# Tuning a nanobody against a helix-turn-helix domain

The surface covered by this nanobody was mostly helical, with nonpolar patches set among charged and polar side chains. It belonged to a helix-turn-helix domain protein from Oscillospiraceae. All structures and changes in binding described here came from computation, not experiment.

Target sequence: MKEVKSNVITGKEFKEIREYKGLSLRDVAKFCDVSPQLIGQIEQGKKYFTENNYQQIIDAMNLATVAKASGELEKHKGIKLTTNK

Starting nanobody: QVQLQESGGGLVQAGGSLRLSCAVSGSGLIINVMGWYRQAPGKQREFVASIPSSGKTLYRDSVKGRFTISRDNAKNTVYLQMNSLKPEDTAVYYCNARATGPRRLFREYDYWGQGTQVTVSS

A model of the two together, with the target as the first chain:
Amino acid sequence: MKEVKSNVITGKEFKEIREYKGLSLRDVAKFCDVSPQLIGQIEQGKKYFTENNYQQIIDAMNLATVAKASGELEKHKGIKLTTNK
Amino acid sequence: QVQLQESGGGLVQAGGSLRLSCAVSGSGLIINVMGWYRQAPGKQREFVASIPSSGKTLYRDSVKGRFTISRDNAKNTVYLQMNSLKPEDTAVYYCNARATGPRRLFREYDYWGQGTQVTVSS
Repeated sequence: MKEVKSNVITGKEFKEIREYKGLSLRDVAKFCDVSPQLIGQIEQGKKYFTENNYQQIIDAMNLATVAKASGELEKHKGIKLTTNK
Repeated sequence: QVQLQESGGGLVQAGGSLRLSCAVSGSGLIINVMGWYRQAPGKQREFVASIPSSGKTLYRDSVKGRFTISRDNAKNTVYLQMNSLKPEDTAVYYCNARATGPRRLFREYDYWGQGTQVTVSS
């Protein structure tokens, strides 16, 4: 088990922020390679953020926020949308 | 506070290219996402492109393949390379930053530049 640095948010804090923004786990997972199930397990403390997934998951929440605010979130349901890596 | 300063707009013929720049300055906030939006006369502002801290990007479908958003962290600058421009790309382009306080609390702030005019003639 690898814990990320102390200056990163916890899974509990992530859940609070995500729910405040009105984003589902599936909304966030649209923008990263991590499943909604793994994100949920991190939120519950059953799994942890790693150095390999932390920034990807955080960026995904930030992109989902932009997509929701811009009315673009529904375009990712069953529609192929490409992000540049 | 975050301050955004855009440049690079202008007049260009259809098929041409422009590169927009957005210089970012400020303190006390963590910038989560930078982006570009545009507004044509009589229309609602629309999303164009965004880039989070890790460099992954999101584009509006109508500009994908023609526009490229990028950032230079050393210069605190975000770019929008616009190629194969069409008359329908004519708009004022606005840079946007979504930012939070240093503790990553729930309060988010939107900062906007003044806009730069892009006009594409046929």

Residues are numbered sequentially along each chain, not by an antibody scheme. At the start, the binder's CDR1 lay against target Asn62 and Val66, its CDR2 against target Asp59 and Leu63, and its CDR3 against the target stretch from Glu16 to Lys21. Each round made one or two swaps in the current lead, the best design so far, and was compared with it.

## Round 1: Asn32Ser and Val33Thr

With Asn32Ser and Val33Thr in CDR1, the variant ranked lower than the starting design. Both original residues had packed against target Asn62, and Val33 also against target Val66. Serine is shorter and threonine replaces a methyl with a hydroxyl, so the pair may have fitted this patch less well. No reliable pose emerged to check that idea.

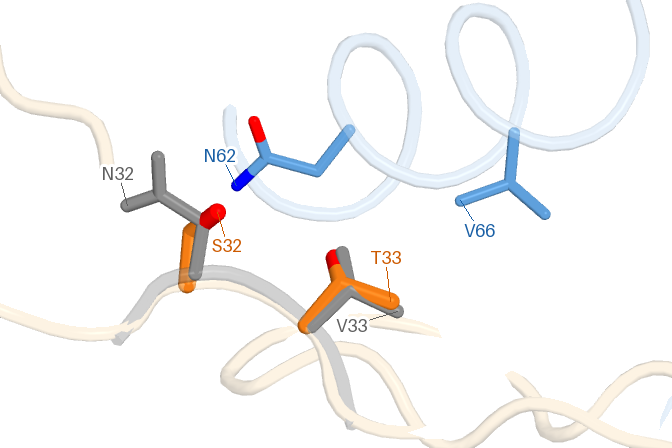
Asn32Ser and Val33Thr overlaid on the earlier pose near target Asn62 and Val66, with old side chains gray, new ones orange and target residues blue. Dashes in these pictures mark polar contacts in a single prediction; the description keeps to bonds found in a majority of the models.

## Round 2: Leu58Ala and Tyr59Phe

The CDR2 pair Leu58Ala and Tyr59Phe underperformed in silico. Leu58 had nestled among target Phe31, Leu63 and Leu81, whereas Tyr59 only grazed the target. Lost hydrophobic bulk at 58 was a plausible cause, but the swaps were not separated and the variant's placement was uncertain.

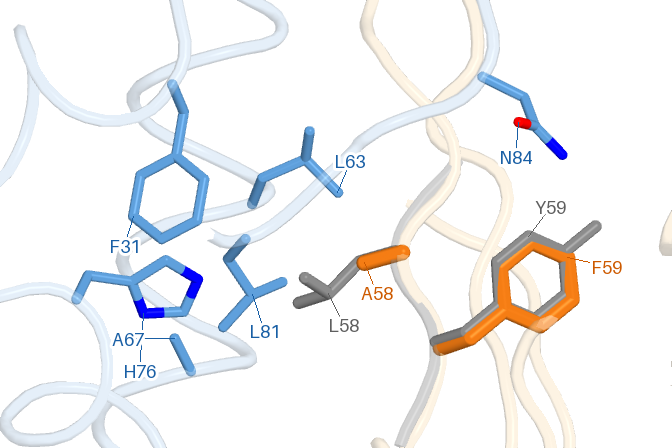
Leu58Ala and Tyr59Phe overlaid on the earlier pose near target Phe31, Leu63, Leu81 and Asn84.

## Round 3: Lys56Arg

Lys56Arg in CDR2 raised computed binding and became the current lead. The lysine had hardly reached the target. Arginine formed a salt bridge with target Asp33 and rested against target Gln56 and Leu81. The charge was unchanged, so the benefit probably came from arginine's longer reach and broad guanidinium group. Binder Thr57 also gained a hydrogen bond to target Thr82, and binder Leu105 a contact with target Glu13.

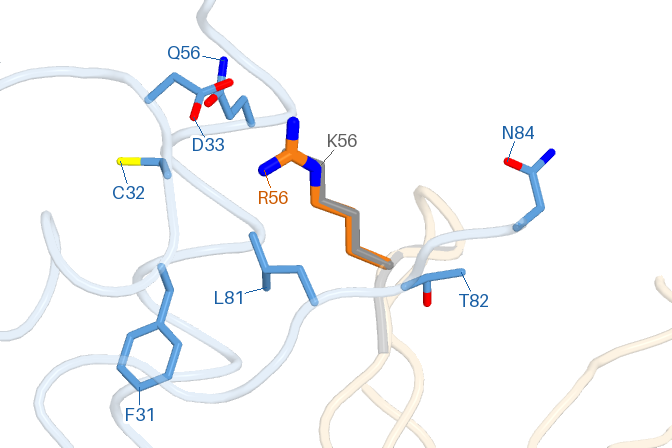
Lys56Arg with target residues including Asp33, Gln56 and Leu81.

## Round 4: Pro52Ala

Pro52Ala, also in CDR2, scored above the current lead and was kept. Alanine touched target Asp59 and Leu63, just as proline had. Elsewhere, binder Phe47 picked up target Glu72 and binder Leu58 picked up target Ala67, while a few contacts, including the Thr57 hydrogen bond, disappeared. Removing the rigid ring may have let the loop settle more comfortably.

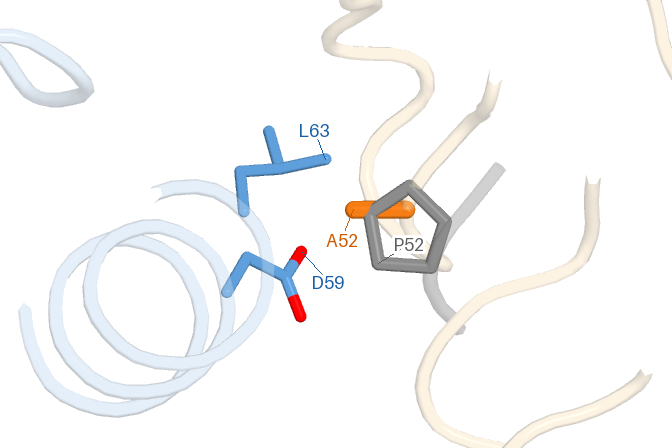
Pro52Ala beside target Asp59 and Leu63.

## Round 5: Arg98Leu

Computed binding fell sharply with Arg98Leu in CDR3. Arg98 had sat near the like-charged target Lys21, so removing it might have seemed helpful. Leucine only brushed target Asn62, and binder Asn32 lost its packing on that residue. These contacts did not explain so large a drop, though the arginine may have supported the shape of the binder's loops.

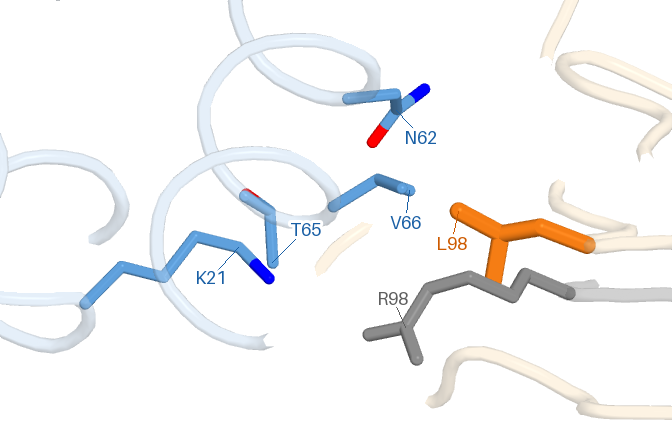
Arg98Leu with target Lys21, Asn62, Thr65 and Val66.

## Round 6: Leu58Ile

The CDR2 swap Leu58Ile ranked lower. In the current lead, leucine lay against target Val66, Ala67 and His76, while isoleucine met target Phe31, Leu63 and Ala67. Both are hydrophobic and equal in size, which suggested that shape mattered: isoleucine branches closer to the backbone and may have fitted less easily.

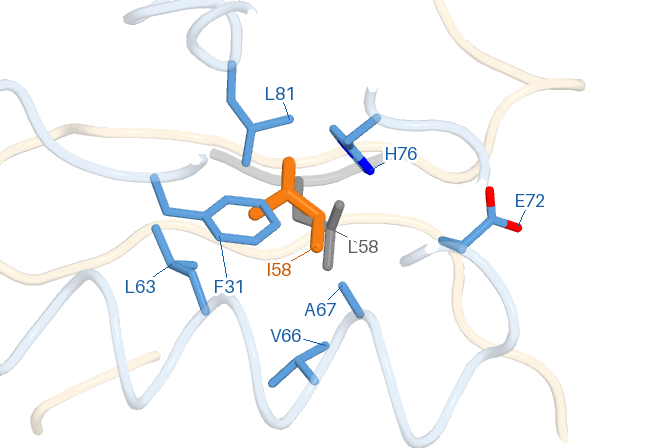
Leu58Ile among target Phe31, Leu63, Val66, Ala67 and His76.

## Round 7: Asn32Gln

Asn32Gln in CDR1 scored below the current lead. Asparagine had packed against target Asn62. Glutamine hydrogen-bonded to it, but the binder's pose moved. The extra methylene may have been hard to accommodate, and the new bond did not make up the difference.

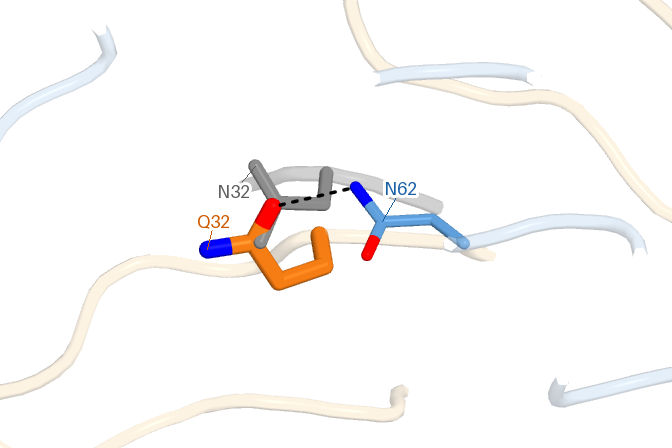
Asn32Gln next to target Asn62.

## Round 8: Ser53Gly and Ser54Gly

Together, Ser53Gly and Ser54Gly outperformed the current lead in silico, and both were carried forward. These CDR2 serines had hydrogen-bonded to target Asp59, with Ser53 also bonding to target Gln55. Those side-chain bonds vanished, but position 54 kept its backbone bond to Asp59, and the backbones of binder Gly55 and Arg56 joined it. Binder Val33 also gained packing on target Val66. Glycine's flexibility probably let the loop cradle the carboxylate with backbone NH groups, although neither swap was tested alone.

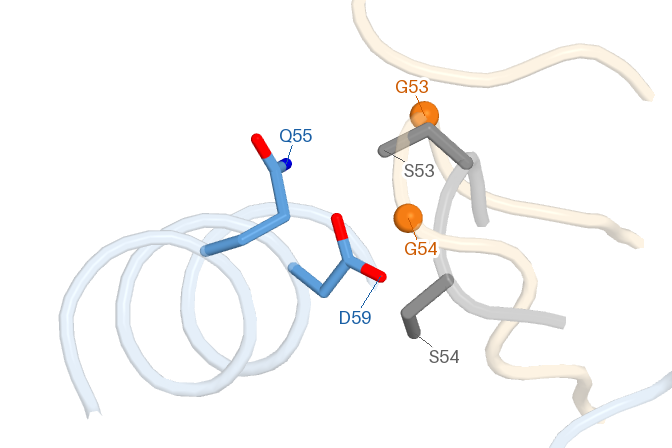
Ser53Gly and Ser54Gly beside target Gln55 and Asp59.

## Round 9: Asn32Pro and Gly54Asp

A variant carrying Asn32Pro in CDR1 and Gly54Asp in CDR2 ranked far lower. Proline still touched target Asn62, but Asp54 put a negative charge beside target Asp59, where glycine had made a backbone bond. The pose shifted, binder Gly55 and Arg56 lost their backbone bonds to Asp59, and binder Val33 left target Val66. Repulsion was a likely contributor, though proline may have added strain.

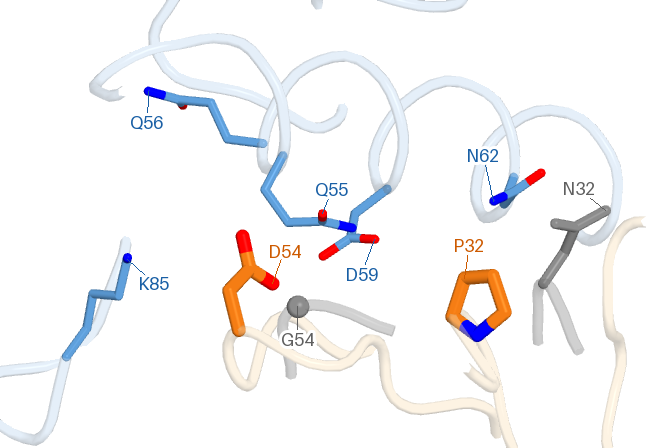
Gly54Asp and Asn32Pro with target residues including Asp59 and Asn62.

## Round 10: Gly101Ser

Gly101Ser left computed binding about level, so the current lead stayed. Neither residue at this CDR3 position made a lasting target contact. Binder Leu105 lost its contact with target Ile9 at no evident cost.

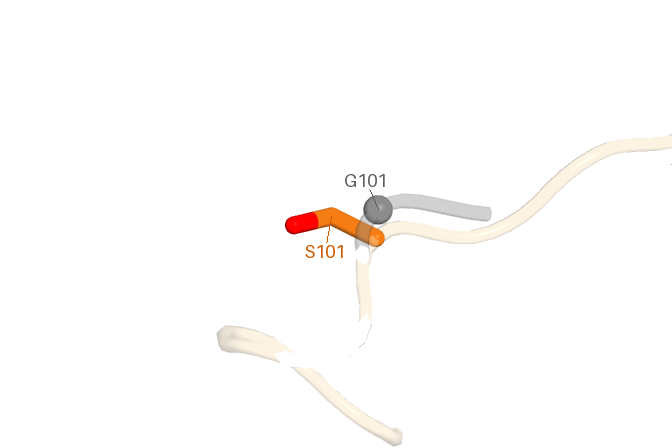
Gly101Ser, with no target residue near enough to draw.

## Round 11: Leu105Val

Leu105Val in CDR3 scored about even with the current lead and was not kept. Leucine had lain against target Ile9, Glu13 and Ile17, while the shorter valine made no consistent contact. That packing apparently contributed little.

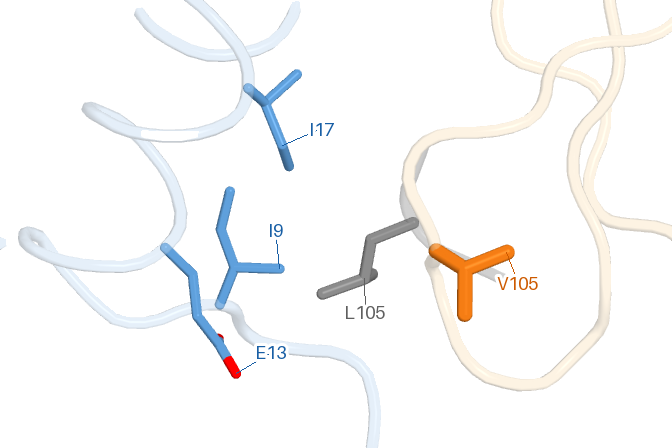
Leu105Val near target Ile9, Glu13 and Ile17.

## Round 12: Ser50Asp and Gly54Asn

Ser50Asp with Gly54Asn, both in CDR2, underperformed badly in silico. Ser50 had lightly touched target Leu63 and Val66, and Gly54 had bonded through its backbone to target Asp59. A charge beside nonpolar residues or added bulk in the turn could each have hurt. The complex could not be modelled dependably, so the cause remained open.

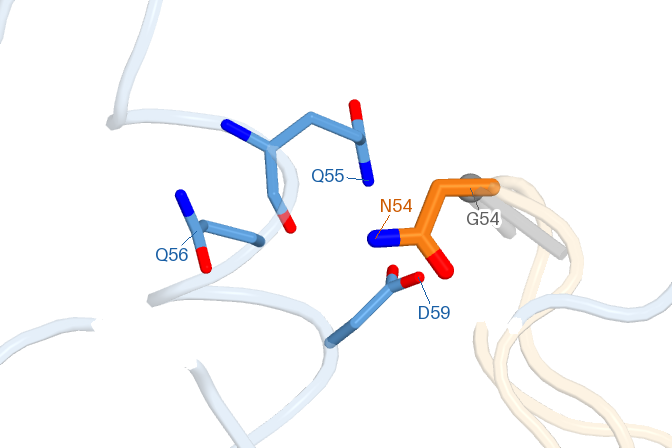
Gly54Asn overlaid on the earlier pose near target Gln55, Gln56 and Asp59.

## Round 13: Gly55Met and Leu105Arg

Combining Gly55Met in CDR2 with Leu105Arg in CDR3 barely changed the ranking, and neither was adopted. Met55 kept the backbone bond to target Asp59 but lost one to target Asn84, while binder Thr57 regained its bond to target Thr82. Of leucine's partners, Arg105 retained only target Ile17. Position 55 seemed able to carry a side chain while its backbone still reached Asp59.

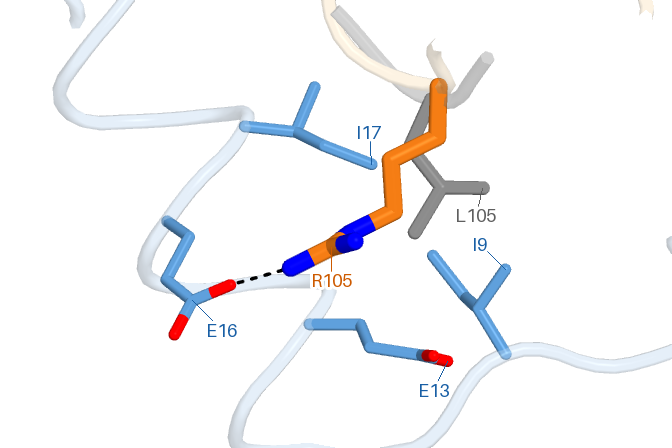
Leu105Arg near target Ile9, Glu13, Glu16 and Ile17.

## Round 14: Arg56Tyr

Computed binding went down with Arg56Tyr in CDR2. Tyrosine kept the backbone bond to target Asp59 and packed against target Gln56, Asp59 and Leu81. It lacked arginine's salt bridge to target Asp33 and hydrogen bond to target Gln56. Taken with the earlier lysine, this suggested that the site favored a positive charge able to reach Asp33.

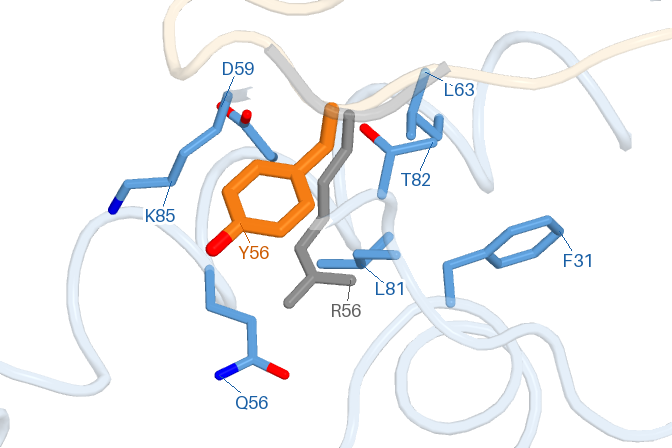
Arg56Tyr with target residues including Gln56, Asp59 and Leu81.

## Round 15: Val33Ala and Asp110Gln

Val33Ala in CDR1 and Asp110Gln in CDR3 together ranked higher, giving a new current lead. Alanine only skimmed target Val66, where valine had packed, and neither residue at 110 held a target contact. Binder Leu105 also lost touch with target Ile9. The contacts did not explain the gain, and neither swap could be credited alone.

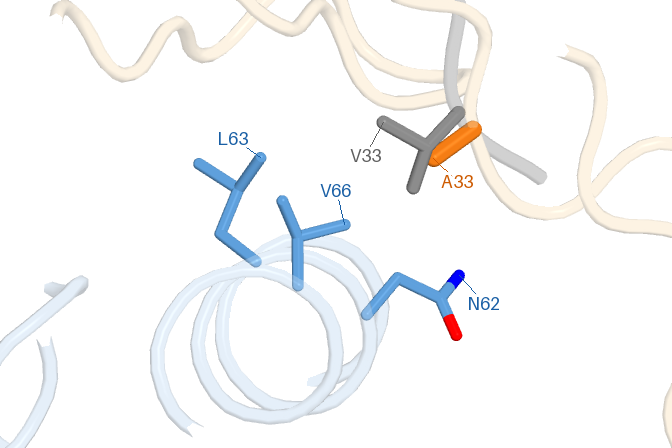
Val33Ala near target Asn62, Leu63 and Val66.

## Round 16: Met34Leu and Phe106Leu

Met34Leu in CDR1 plus Phe106Leu in CDR3 performed much like the current lead, which was retained. Position 34 had no stable target contact either way. Leu106 lost phenylalanine's contact with target Glu16 but still covered target Ile17 and Tyr20, so an aromatic ring did not appear essential. Binder Arg56 and Leu105 gained packing on target Asn84 and Ile9, respectively.

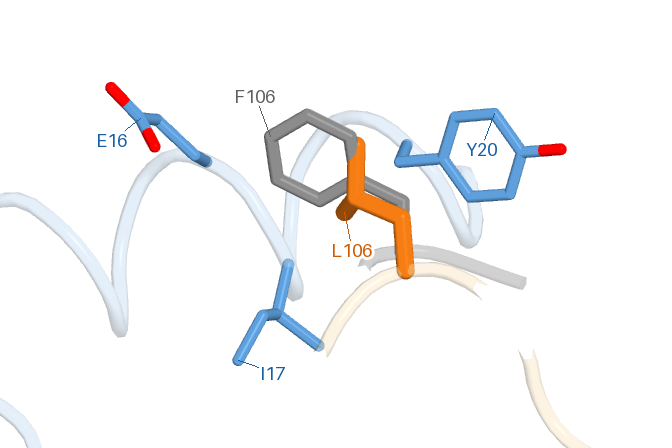
Phe106Leu against target Glu16, Ile17 and Tyr20.

## Round 17: Arg104Asp

Arg104Asp in CDR3 made no appreciable difference to computed binding and was set aside. Neither side chain engaged the target steadily, which probably explained why even a charge reversal was tolerated.

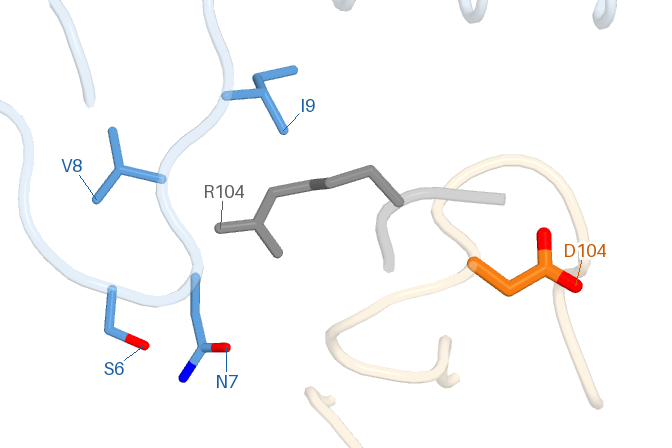
Arg104Asp near target Ser6, Asn7, Val8 and Ile9.

## Round 18: Gly54Asn and Phe106Ala

The pairing of Gly54Asn in CDR2 and Phe106Ala in CDR3 scored far below the current lead. Asn54 kept its backbone bond to target Asp59 and packed against it, but the pose moved and binder Gly55 and Arg56 lost their bonds to that aspartate. Ala106 scarcely reached target Ile17, giving up phenylalanine's packing there and on target Glu16 and Tyr20. Two contact regions were disturbed at once, so either swap could have been responsible.

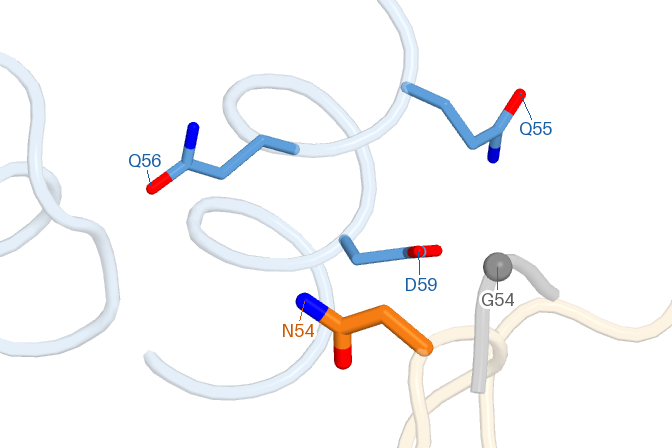
Gly54Asn beside target Gln55, Gln56 and Asp59.

## The resulting design

The best design was the lead from round 15, carrying Val33Ala, Pro52Ala, Ser53Gly, Ser54Gly, Lys56Arg and Asp110Gln. It ranked far higher than the start, and its interface was predicted with confidence.

Final nanobody: QVQLQESGGGLVQAGGSLRLSCAVSGSGLIINAMGWYRQAPGKQREFVASIAGGGRTLYRDSVKGRFTISRDNAKNTVYLQMNSLKPEDTAVYYCNARATGPRRLFREYQYWGQGTQVTVSS

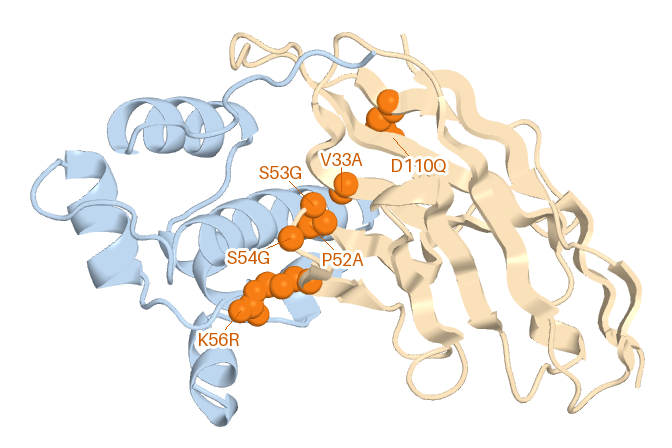
The whole final complex, with the target pale blue, the binder pale orange and side chains that differ from the start as orange spheres.

## What this target wants from a binder

The predictions favored a compact, flexible CDR2 around target Asp59: alanine at binder position 52, glycines at 53 and 54, and backbone hydrogen bonds from 54 through 56. They favored arginine at 56, reaching target Asp33 and Gln56, and leucine at 58, finally seated against target Phe31 and Ala67.

Around that core, the modelled binder held Asn32 against target Asn62, framework Phe47 against target Val66, Ser70 and Glu72, and Glu108 in a salt bridge with target Lys21, although the last two binder positions were never varied. Position 106 appeared to suit a sizeable hydrophobic side chain over target Ile17 and Tyr20. Ala33 and Gln110 were favored as a pair, while the swaps tried at 101, 104 and 105 mattered little.

The predictions argued against leucine in place of Arg98, glutamine at 32, tyrosine at 56 and isoleucine at 58. Aspartate or asparagine at 54 also looked best avoided: every variant carrying one ranked far lower, though always alongside a second swap.